# Tuning a minibinder against LSm6

The target was U6 snRNA-associated Sm-like protein LSm6 from Microgastrinae: MSRKEALQQFIHQIHGRPVVVKLNSGVDYRGVLACLDGYMNIALEQTEEYVNGQLKDKYGDAFIRGNNVLYISTQRRRT

The starting design was an 86-residue minibinder: MEYYLPYDEYSEEDRKDIERILDDILKKFDINLSREELKEIFKDDLFQLEEFYSRLKKYSKNGKLIKMIYIDDKGKKHKIEVKKKQ

Folding the sequences together gives this model.
Amino acid sequence: MSRKEALQQFIHQIHGRPVVVKLNSGVDYRGVLACLDGYMNIALEQTEEYVNGQLKDKYGDAFIRGNNVLYISTQRRRT
Amino acid sequence: MEYYLPYDEYSEEDRKDIERILDDILKKFDINLSREELKEIFKDDLFQLEEFYSRLKKYSKNGKLIKMIYIDDKGKKHKIEVKKKQ
């Protein structure tokens, strides 16, 4: 119960913000969070793909099945 | 979780909606994937297909090329290129 509610609050807080999505493969996707569901399926806008810290490609939208997601983090300005 | 079901667990009306969405997408847009590839990549997930269609409609003004990626359930990257037919 509270876990689903906490996830919904987190989604609400980060919707429309720049995020980093780390996949289990180690690849990072950076973009604006457009959609996130209860299975961690993700839609990003203005998406950049990073491999080993290097920008690999740029895309418009990205759809990511949630089973690939290790974590989602907001971009921070400090440090 | 509550956003989608496996294809066989959808009602007949919802399965018809999945097929109508795919029909509409393929009628209105030139996509570098076949119907069967779209169904396989999206796993007939009604929520994700509705989101995909909604975003195509949002971005597809005046023949603009839309470049997207889909990372499937096995981690494979699929490049999707879409143009409005007109």

All structures and binding outcomes described here were computed, not measured.

The site centred on a target strand running from Asp57 to Ile64. The binder's second strand paired with it through backbone hydrogen bonds, while the binder's third helix lay across target Cys35 and Phe63 and reached the acidic target residues Glu45 and Asp61. Just beyond the strand, several binder side chains surrounded target Arg65.

Each round mutated the current lead, meaning the best design so far. Residues belong to the binder unless marked as the target's.

## Round 1: F47R, Y70D, D72H, G75Y

The F47R/Y70D/D72H/G75Y variant was predicted to bind far less tightly than the starting design and was dropped. No reliable pose emerged. Phe47 had rested on target Cys35 and Asp37, and Tyr70 on target Phe63 and Arg65. Replacing both rings with charges may have undermined that packing, although four simultaneous changes obscured the cause.

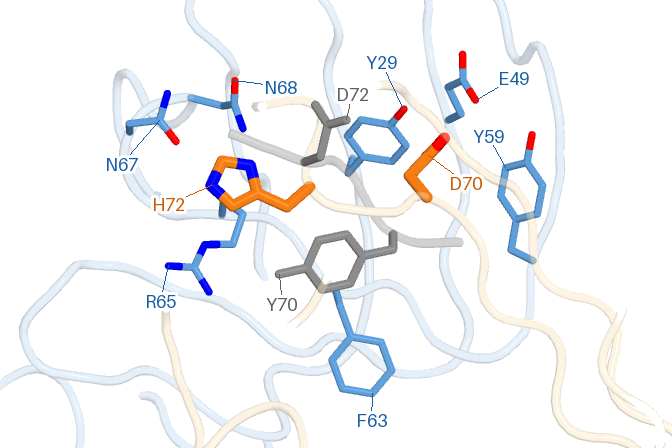
Y70D and D72H are overlaid on the earlier pose near target Phe63, Arg65 and Asn68, with old side chains gray, new ones orange and target residues blue. Here and below, any dashes link polar atoms that lie close in one sampled model; some don't hold up in repeat predictions, and the text doesn't count them.

## Round 2: M1F, Y70W, D73W, G75Q

Were M1F, Y70W, D73W and G75Q adopted, the predicted hold on the target would be far weaker, so the starting design stayed. This variant could not be placed with confidence either. Tyr70 and Asp73 had both lain against target Arg65, and the Gly75 backbone had hydrogen-bonded to target Asn68. Larger side chains perhaps crowded this corner.

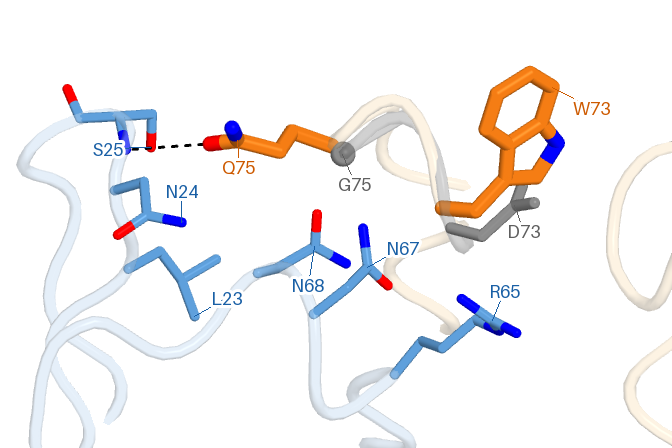
D73W and G75Q are shown near target Arg65, Asn67 and Asn68.

## Round 3: Q48L, Y59R

In the Q48L/Y59R variant, the modelled interaction was strengthened, and it became the current lead. Both positions lay in the third helix. Leu48 kept glutamine's contact with target Asn41 and replaced a hydrogen bond to target Arg65 with packing, which arginine's long side chain can readily offer. Arg59 gave up tyrosine's hydrogen bond to target Glu45 and formed a salt bridge with target Asp61, which Arg55 relinquished. Tyr3 also gained backbone hydrogen bonds to target Asn41 and Arg65. Either mutation could have supplied the gain.

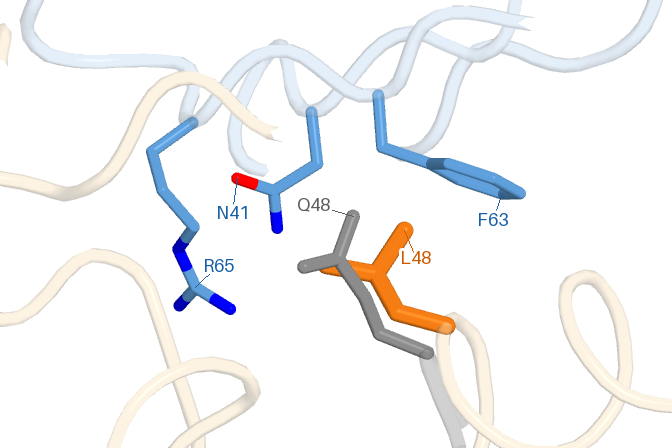
Q48L is shown beside target Asn41, Phe63 and Arg65.

## Round 4: Y3H, I71F

The Y3H/I71F variant was expected to bind far less tightly than the current lead and was set aside. His3 lost all of tyrosine's steady contacts, including those new hydrogen bonds. Phe71 kept the strand pairing and touched target Leu23 as well as target Tyr29 and Ile64, but the Phe42 backbone lost its bond to target Arg65. Extra hydrophobic contact evidently did not guarantee a better fit.

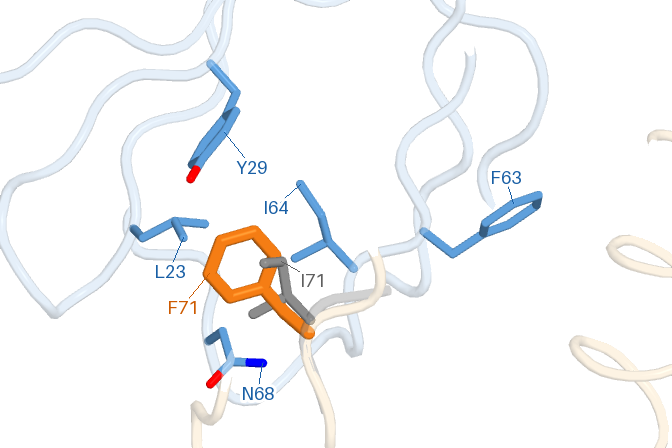
I71F is shown among target Leu23, Tyr29 and Ile64.

## Round 5: D45P, I69V

With D45P and I69V adopted, the target was predicted to be held more tightly, and both were carried forward. In its loop, Asp45 had formed a salt bridge with target Arg65 but also sat near the like charge of target Asp37. Proline lay against that arginine instead, plausibly relieving the repulsion. Val69 preserved the strand pairing but no longer reached target Tyr29. Elsewhere, Tyr4 met target Tyr39 and the Asp44 backbone bonded to target Arg65, while Tyr3 lost its two hydrogen bonds.

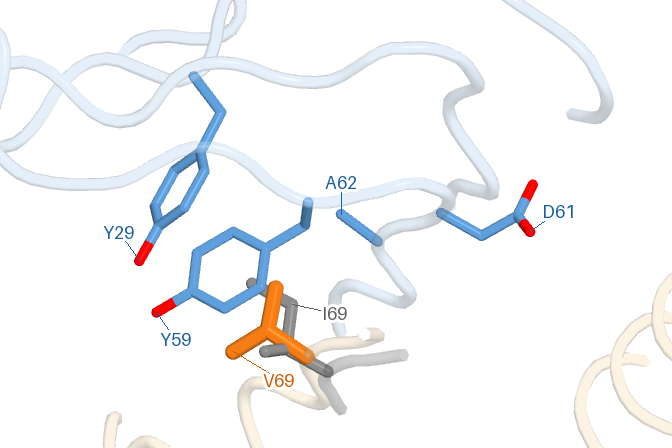
I69V is shown beside target Tyr29, Tyr59 and Ala62.

## Round 6: R55Q, V69I

In the R55Q/V69I variant, the computed interaction was roughly preserved, and the current lead stayed. Gln55 replaced the salt bridge to target Glu45 with a hydrogen bond, while Lys58 picked up a salt bridge to that glutamate, possibly compensating. Ile69 made the same contacts as valine, suggesting that either branched hydrophobic residue suited this strand position.

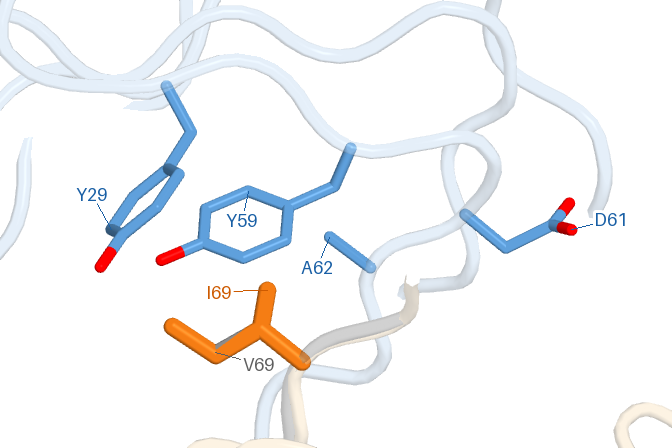
V69I is shown beside target Tyr29, Tyr59 and Ala62.

## Round 7: L48Y, V69W

The L48Y/V69W variant was predicted to bind far less tightly than the current lead and was rejected. Leu48 had fitted against target Asn41 and Phe63, and Val69 against target Tyr59 and Ala62. Large aromatic rings may have exceeded the available room, but there was no dependable pose in which to check.

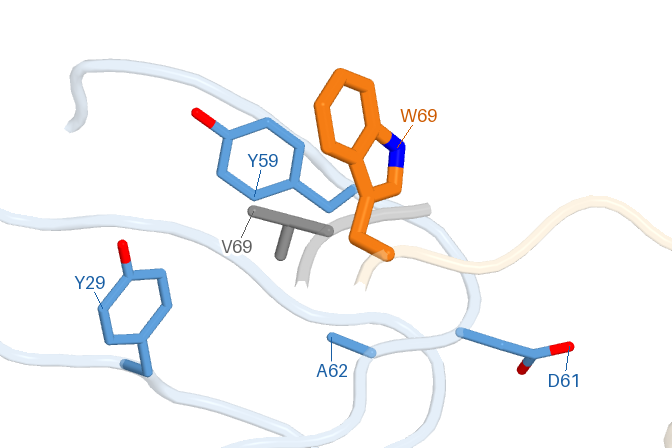
V69W is shown with target Tyr29, Tyr59 and Ala62.

## Round 8: Y4F, F47V, K67Y, G75T

Were Y4F, F47V, K67Y and G75T adopted, the modelled hold would be far weaker, so none was kept. The binder's placement became uncertain. Valine probably could not span the patch Phe47 had covered, comprising target Cys35, Leu36, Asp37 and Asn41. Threonine might also have strained the backbone at Gly75, though neither effect was isolated.

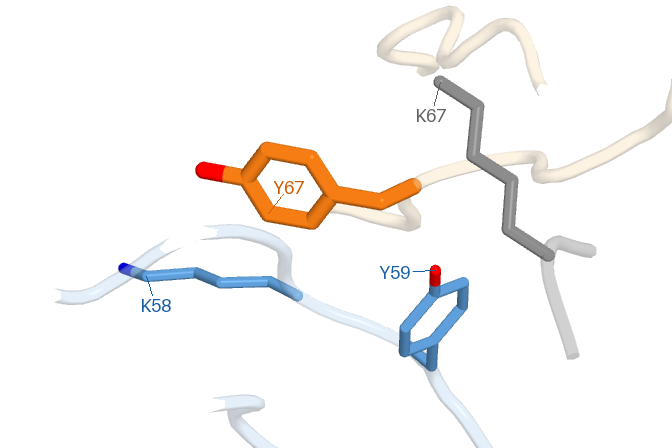
K67Y is overlaid on the earlier pose near target Lys58 and Tyr59.

## Round 9: R55Q, R59Y

In the R55Q/R59Y variant, the predicted interaction was about as strong as before, leaving the current lead in place. Both arginine salt bridges became hydrogen bonds, from Gln55 to target Glu45 and from binder Tyr59 to target Asp61. Lys58 again paired with target Glu45. This acidic patch seemed to accept neutral polar partners, at least with a lysine nearby.

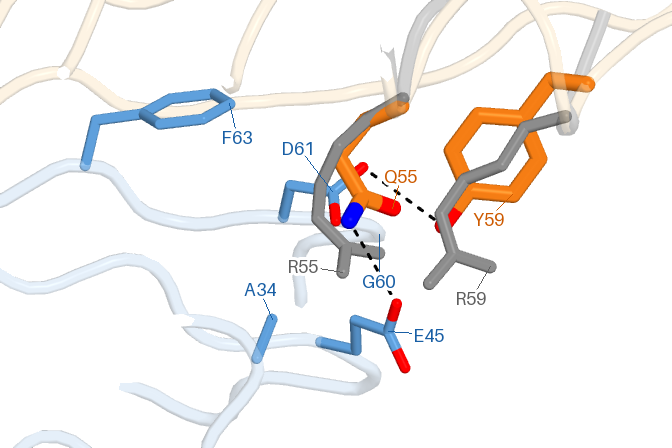
R55Q and R59Y are shown near target Glu45, Asp61 and Phe63.

## Round 10: M1Y, D73Q

The M1Y/D73Q variant was expected to bind about as well as the current lead and did not replace it. Tyr1 only grazed target Gly38. Gln73 stopped leaning on target Arg65 but kept the backbone hydrogen bond to target Asn67, so the aspartate side chain appeared dispensable.

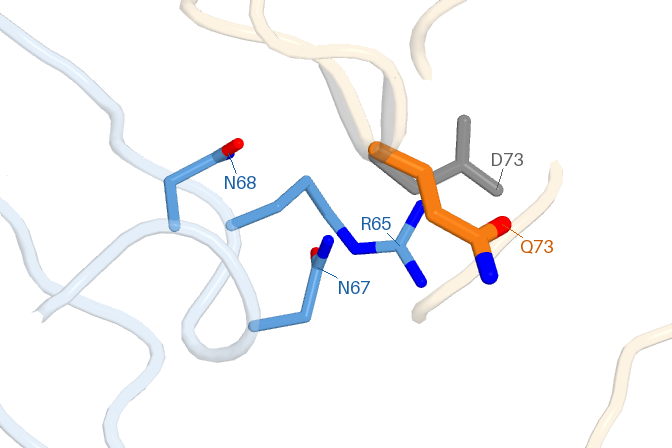
D73Q is shown beside target Arg65, Asn67 and Asn68.

## Round 11: R55L, V69T

Were R55L and V69T adopted, the target would be held far more weakly according to the prediction, so both were discarded. No trustworthy pose was found. Leucine could offer target Glu45 neither a salt bridge nor a side-chain hydrogen bond. Threonine resembles valine in shape but would bring a hydroxyl into the packing against target Tyr59 and Ala62. Either mismatch in polarity might have been responsible.

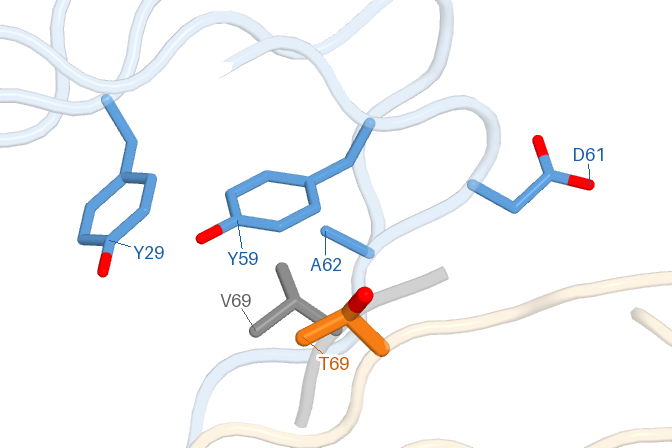
V69T is shown with target Tyr29, Tyr59 and Ala62.

## Round 12: F47L, R59Y

In the F47L/R59Y variant, the modelled interaction was essentially preserved, and the current lead was retained. Leu47 still covered target Cys35 and Asp37, though it no longer reached target Leu36 or Asn41. Binder Tyr59 again hydrogen-bonded to target Asp61. A reasonably large hydrophobic residue apparently sufficed at position 47, even without a ring.

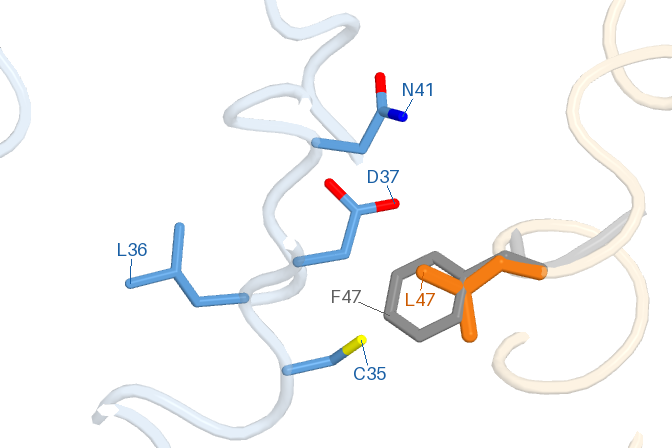
F47L is shown with target Cys35, Leu36, Asp37 and Asn41.

## Round 13: E2Y, D8E, I18V, L26I

The E2Y/D8E/I18V/L26I variant was predicted to bind more tightly than the current lead and took its place. Near the N terminus, Glu2 had only brushed target Tyr39, whereas Tyr2 packed against it. Pairing two aromatic side chains offered a plausible explanation. Glu8 in the loop and Val18 and Ile26 in the first helix made no lasting target contact, but indirect contributions could not be excluded.

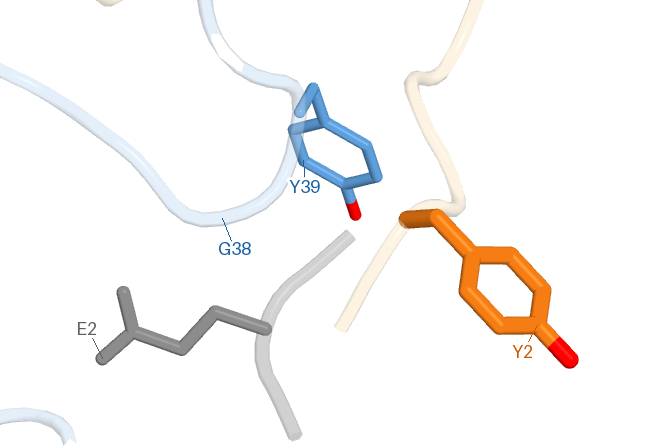
E2Y is shown near target Gly38 and Tyr39, with the earlier binder overlaid on the variant's pose.

## Round 14: R55Y, D72Y

Were R55Y and D72Y adopted, the expected hold would be far weaker, so neither was retained. Tyr55 reached target Ala34 and Ala43 but abandoned target Glu45. Tyr72 kept its backbone bond to target Asn68, yet neighbouring Asp73 lost contact with target Arg65 and Asn67. Depriving the glutamate of a partner and disturbing the loop were both possible costs.

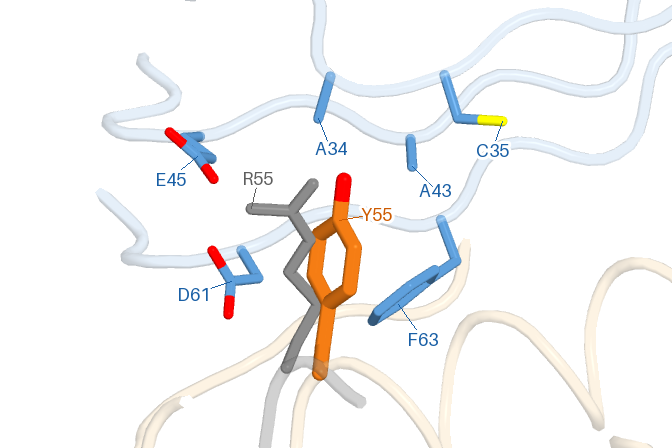
R55Y is shown among target Ala34, Ala43, Glu45 and Phe63.

## Round 15: L48F, Y70D

In the L48F/Y70D variant, the computed interaction was weakened, and the current lead stood. Phe48 spread onto target Ile42, Phe63 and Ile64. Asp70 traded tyrosine's packing against target Phe63 and Arg65 for a salt bridge to that arginine, while Asp44 lost its own. The new ion pair may therefore have merely replaced an existing one, at the price of a useful ring.

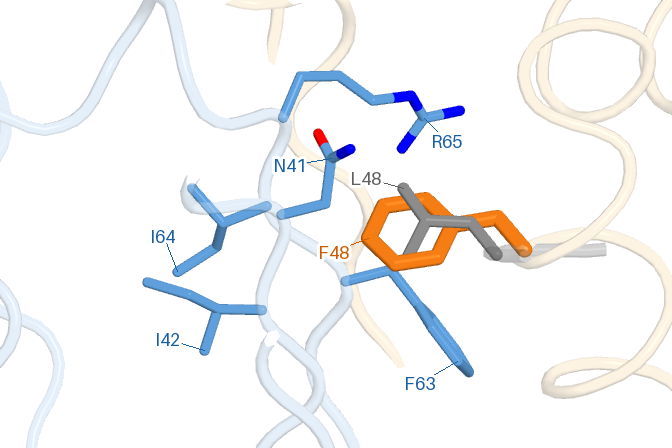
L48F is shown among target Asn41, Ile42, Phe63 and Arg65.

## Round 16: L48Q, R59Y

The L48Q/R59Y variant, which reversed round 3, was predicted to bind far less tightly than the current lead and was dropped. Neither restored residue held a steady contact, so the packing against target Asn41 and Arg65 and the salt bridge to target Asp61 disappeared at these positions. Because R59Y had been tolerated in rounds 9 and 12, losing Leu48 was the likelier cause.

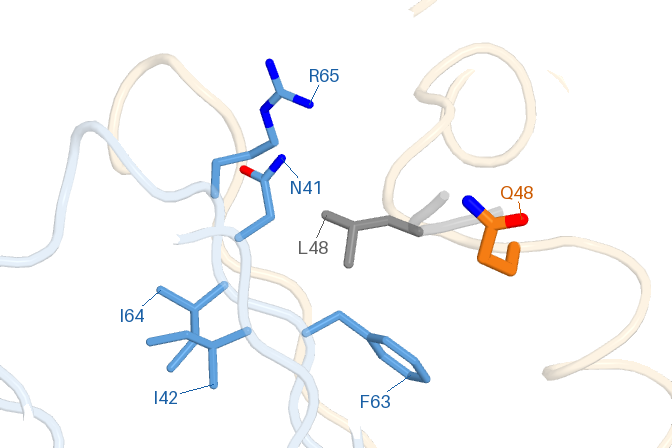
L48Q is shown near target Asn41, Phe63 and Arg65.

## Round 17: D44W, I71T

Were D44W and I71T adopted, the predicted hold would be weaker, so both were left behind. Trp44 kept the backbone bond to target Arg65 but substituted packing for the salt bridge. Thr71 maintained the strand pairing and touched target Ile64 and Asn68, but lost target Tyr29. With these backbone bonds intact, the missing charge or reduced hydrophobic surface probably mattered.

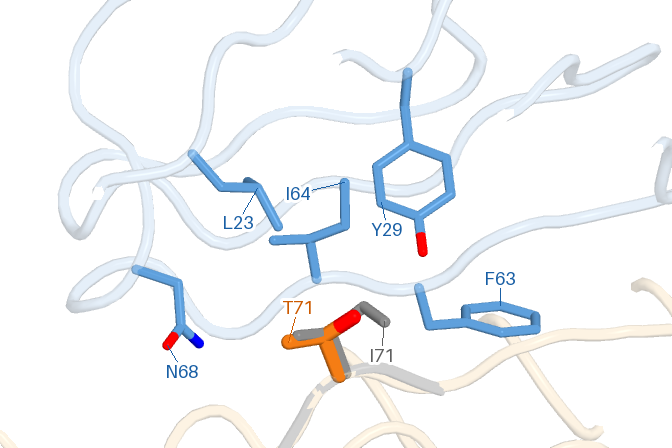
I71T is shown beside target Tyr29, Ile64 and Asn68.

## Round 18: Y4M, K67Q

In the Y4M/K67Q variant, the modelled interaction was about unchanged, and the current lead remained. Met4 still rested on target Tyr39, without tyrosine's hydrogen bond to target Arg65. Gln67 kept the backbone bond to target Gly60 but left target Tyr59. Lys79 took over that contact and Lys77 paired with target Asp57, perhaps offsetting the losses.

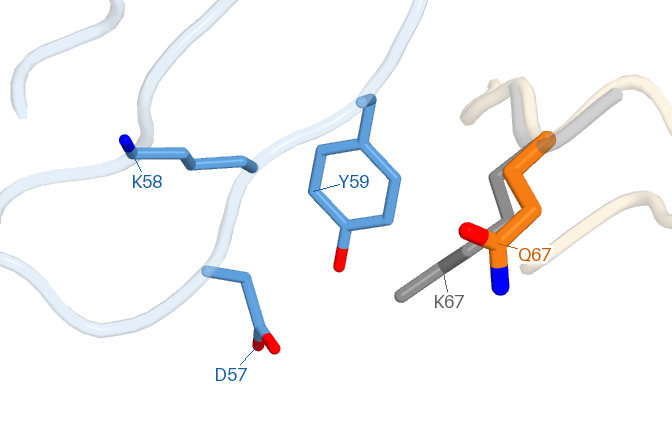
K67Q is shown with target Asp57, Lys58 and Tyr59.

## Round 19: D44G, E51R, F52H, V69L

The D44G/E51R/F52H/V69L variant was expected to bind far less tightly than the current lead and was rejected. Gly44 lost target Arg65, while Arg51 and His52 made no steady contact where their predecessors had covered target Phe63. Leu48 and Arg55 also shed contacts. Leu69 stayed paired and even reached target Tyr29, suggesting that the damage lay mainly in the helix and its preceding loop.

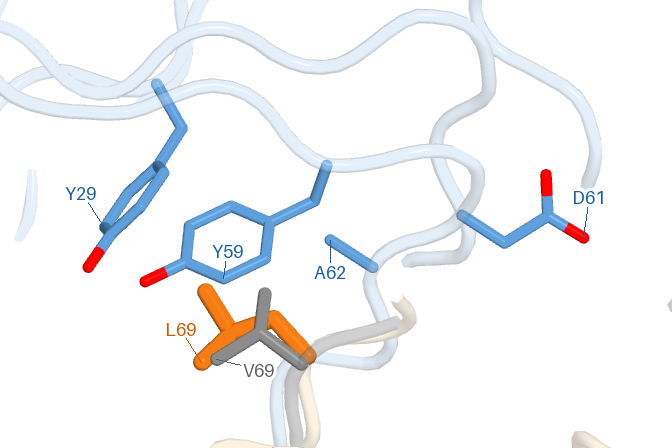
V69L is shown beside target Tyr29, Tyr59 and Ala62.

## The resulting design and the target's preferences

The best design came from round 13 and was predicted to bind far more tightly than the start, with a confidently modelled interface. It carried E2Y, D8E, I18V, L26I, D45P, Q48L, Y59R and I69V.

Its sequence was: MYYYLPYEEYSEEDRKDVERILDDIIKKFDINLSREELKEIFKDPLFLLEEFYSRLKKRSKNGKLIKMVYIDDKGKKHKIEVKKKQ

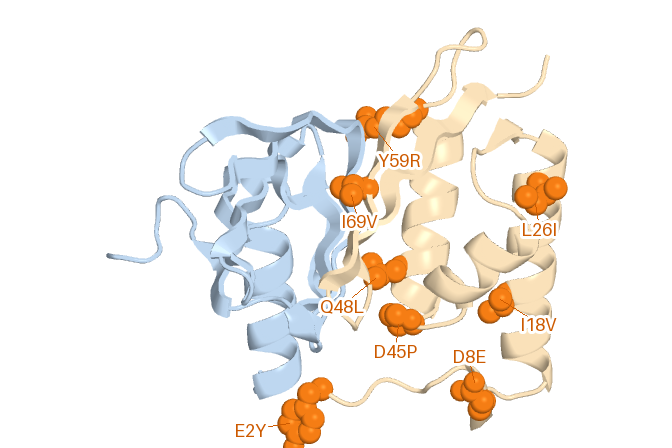
The whole complex is shown with the target pale blue, the binder pale orange and side chains that differ from the start as orange spheres.

The predictions favored a paired strand supported by a closely packed helix, although mutations always came in groups, so individual preferences remained inferences. On the strand, they favored valine or isoleucine at 69 against target Tyr59 and Ala62, Tyr70 over target Phe63 and Arg65, and Ile71 against target Tyr29 and Ile64. On the helix, they favored phenylalanine or leucine at 47, leucine at 48, and Glu51 and Phe52 around target Phe63.

Around that core, target Glu45 and Asp61 suited positive or hydrogen-bonding partners: arginine or glutamine at 55, and arginine or tyrosine at 59. Asp44 and Pro45 suited target Arg65, while Tyr2 and either tyrosine or methionine at 4 covered target Tyr39.

The predictions argued against combinations that made the hydrophobic positions much bulkier or more polar, replaced Tyr70 or Gly75, or left position 55 unable to bond with target Glu45.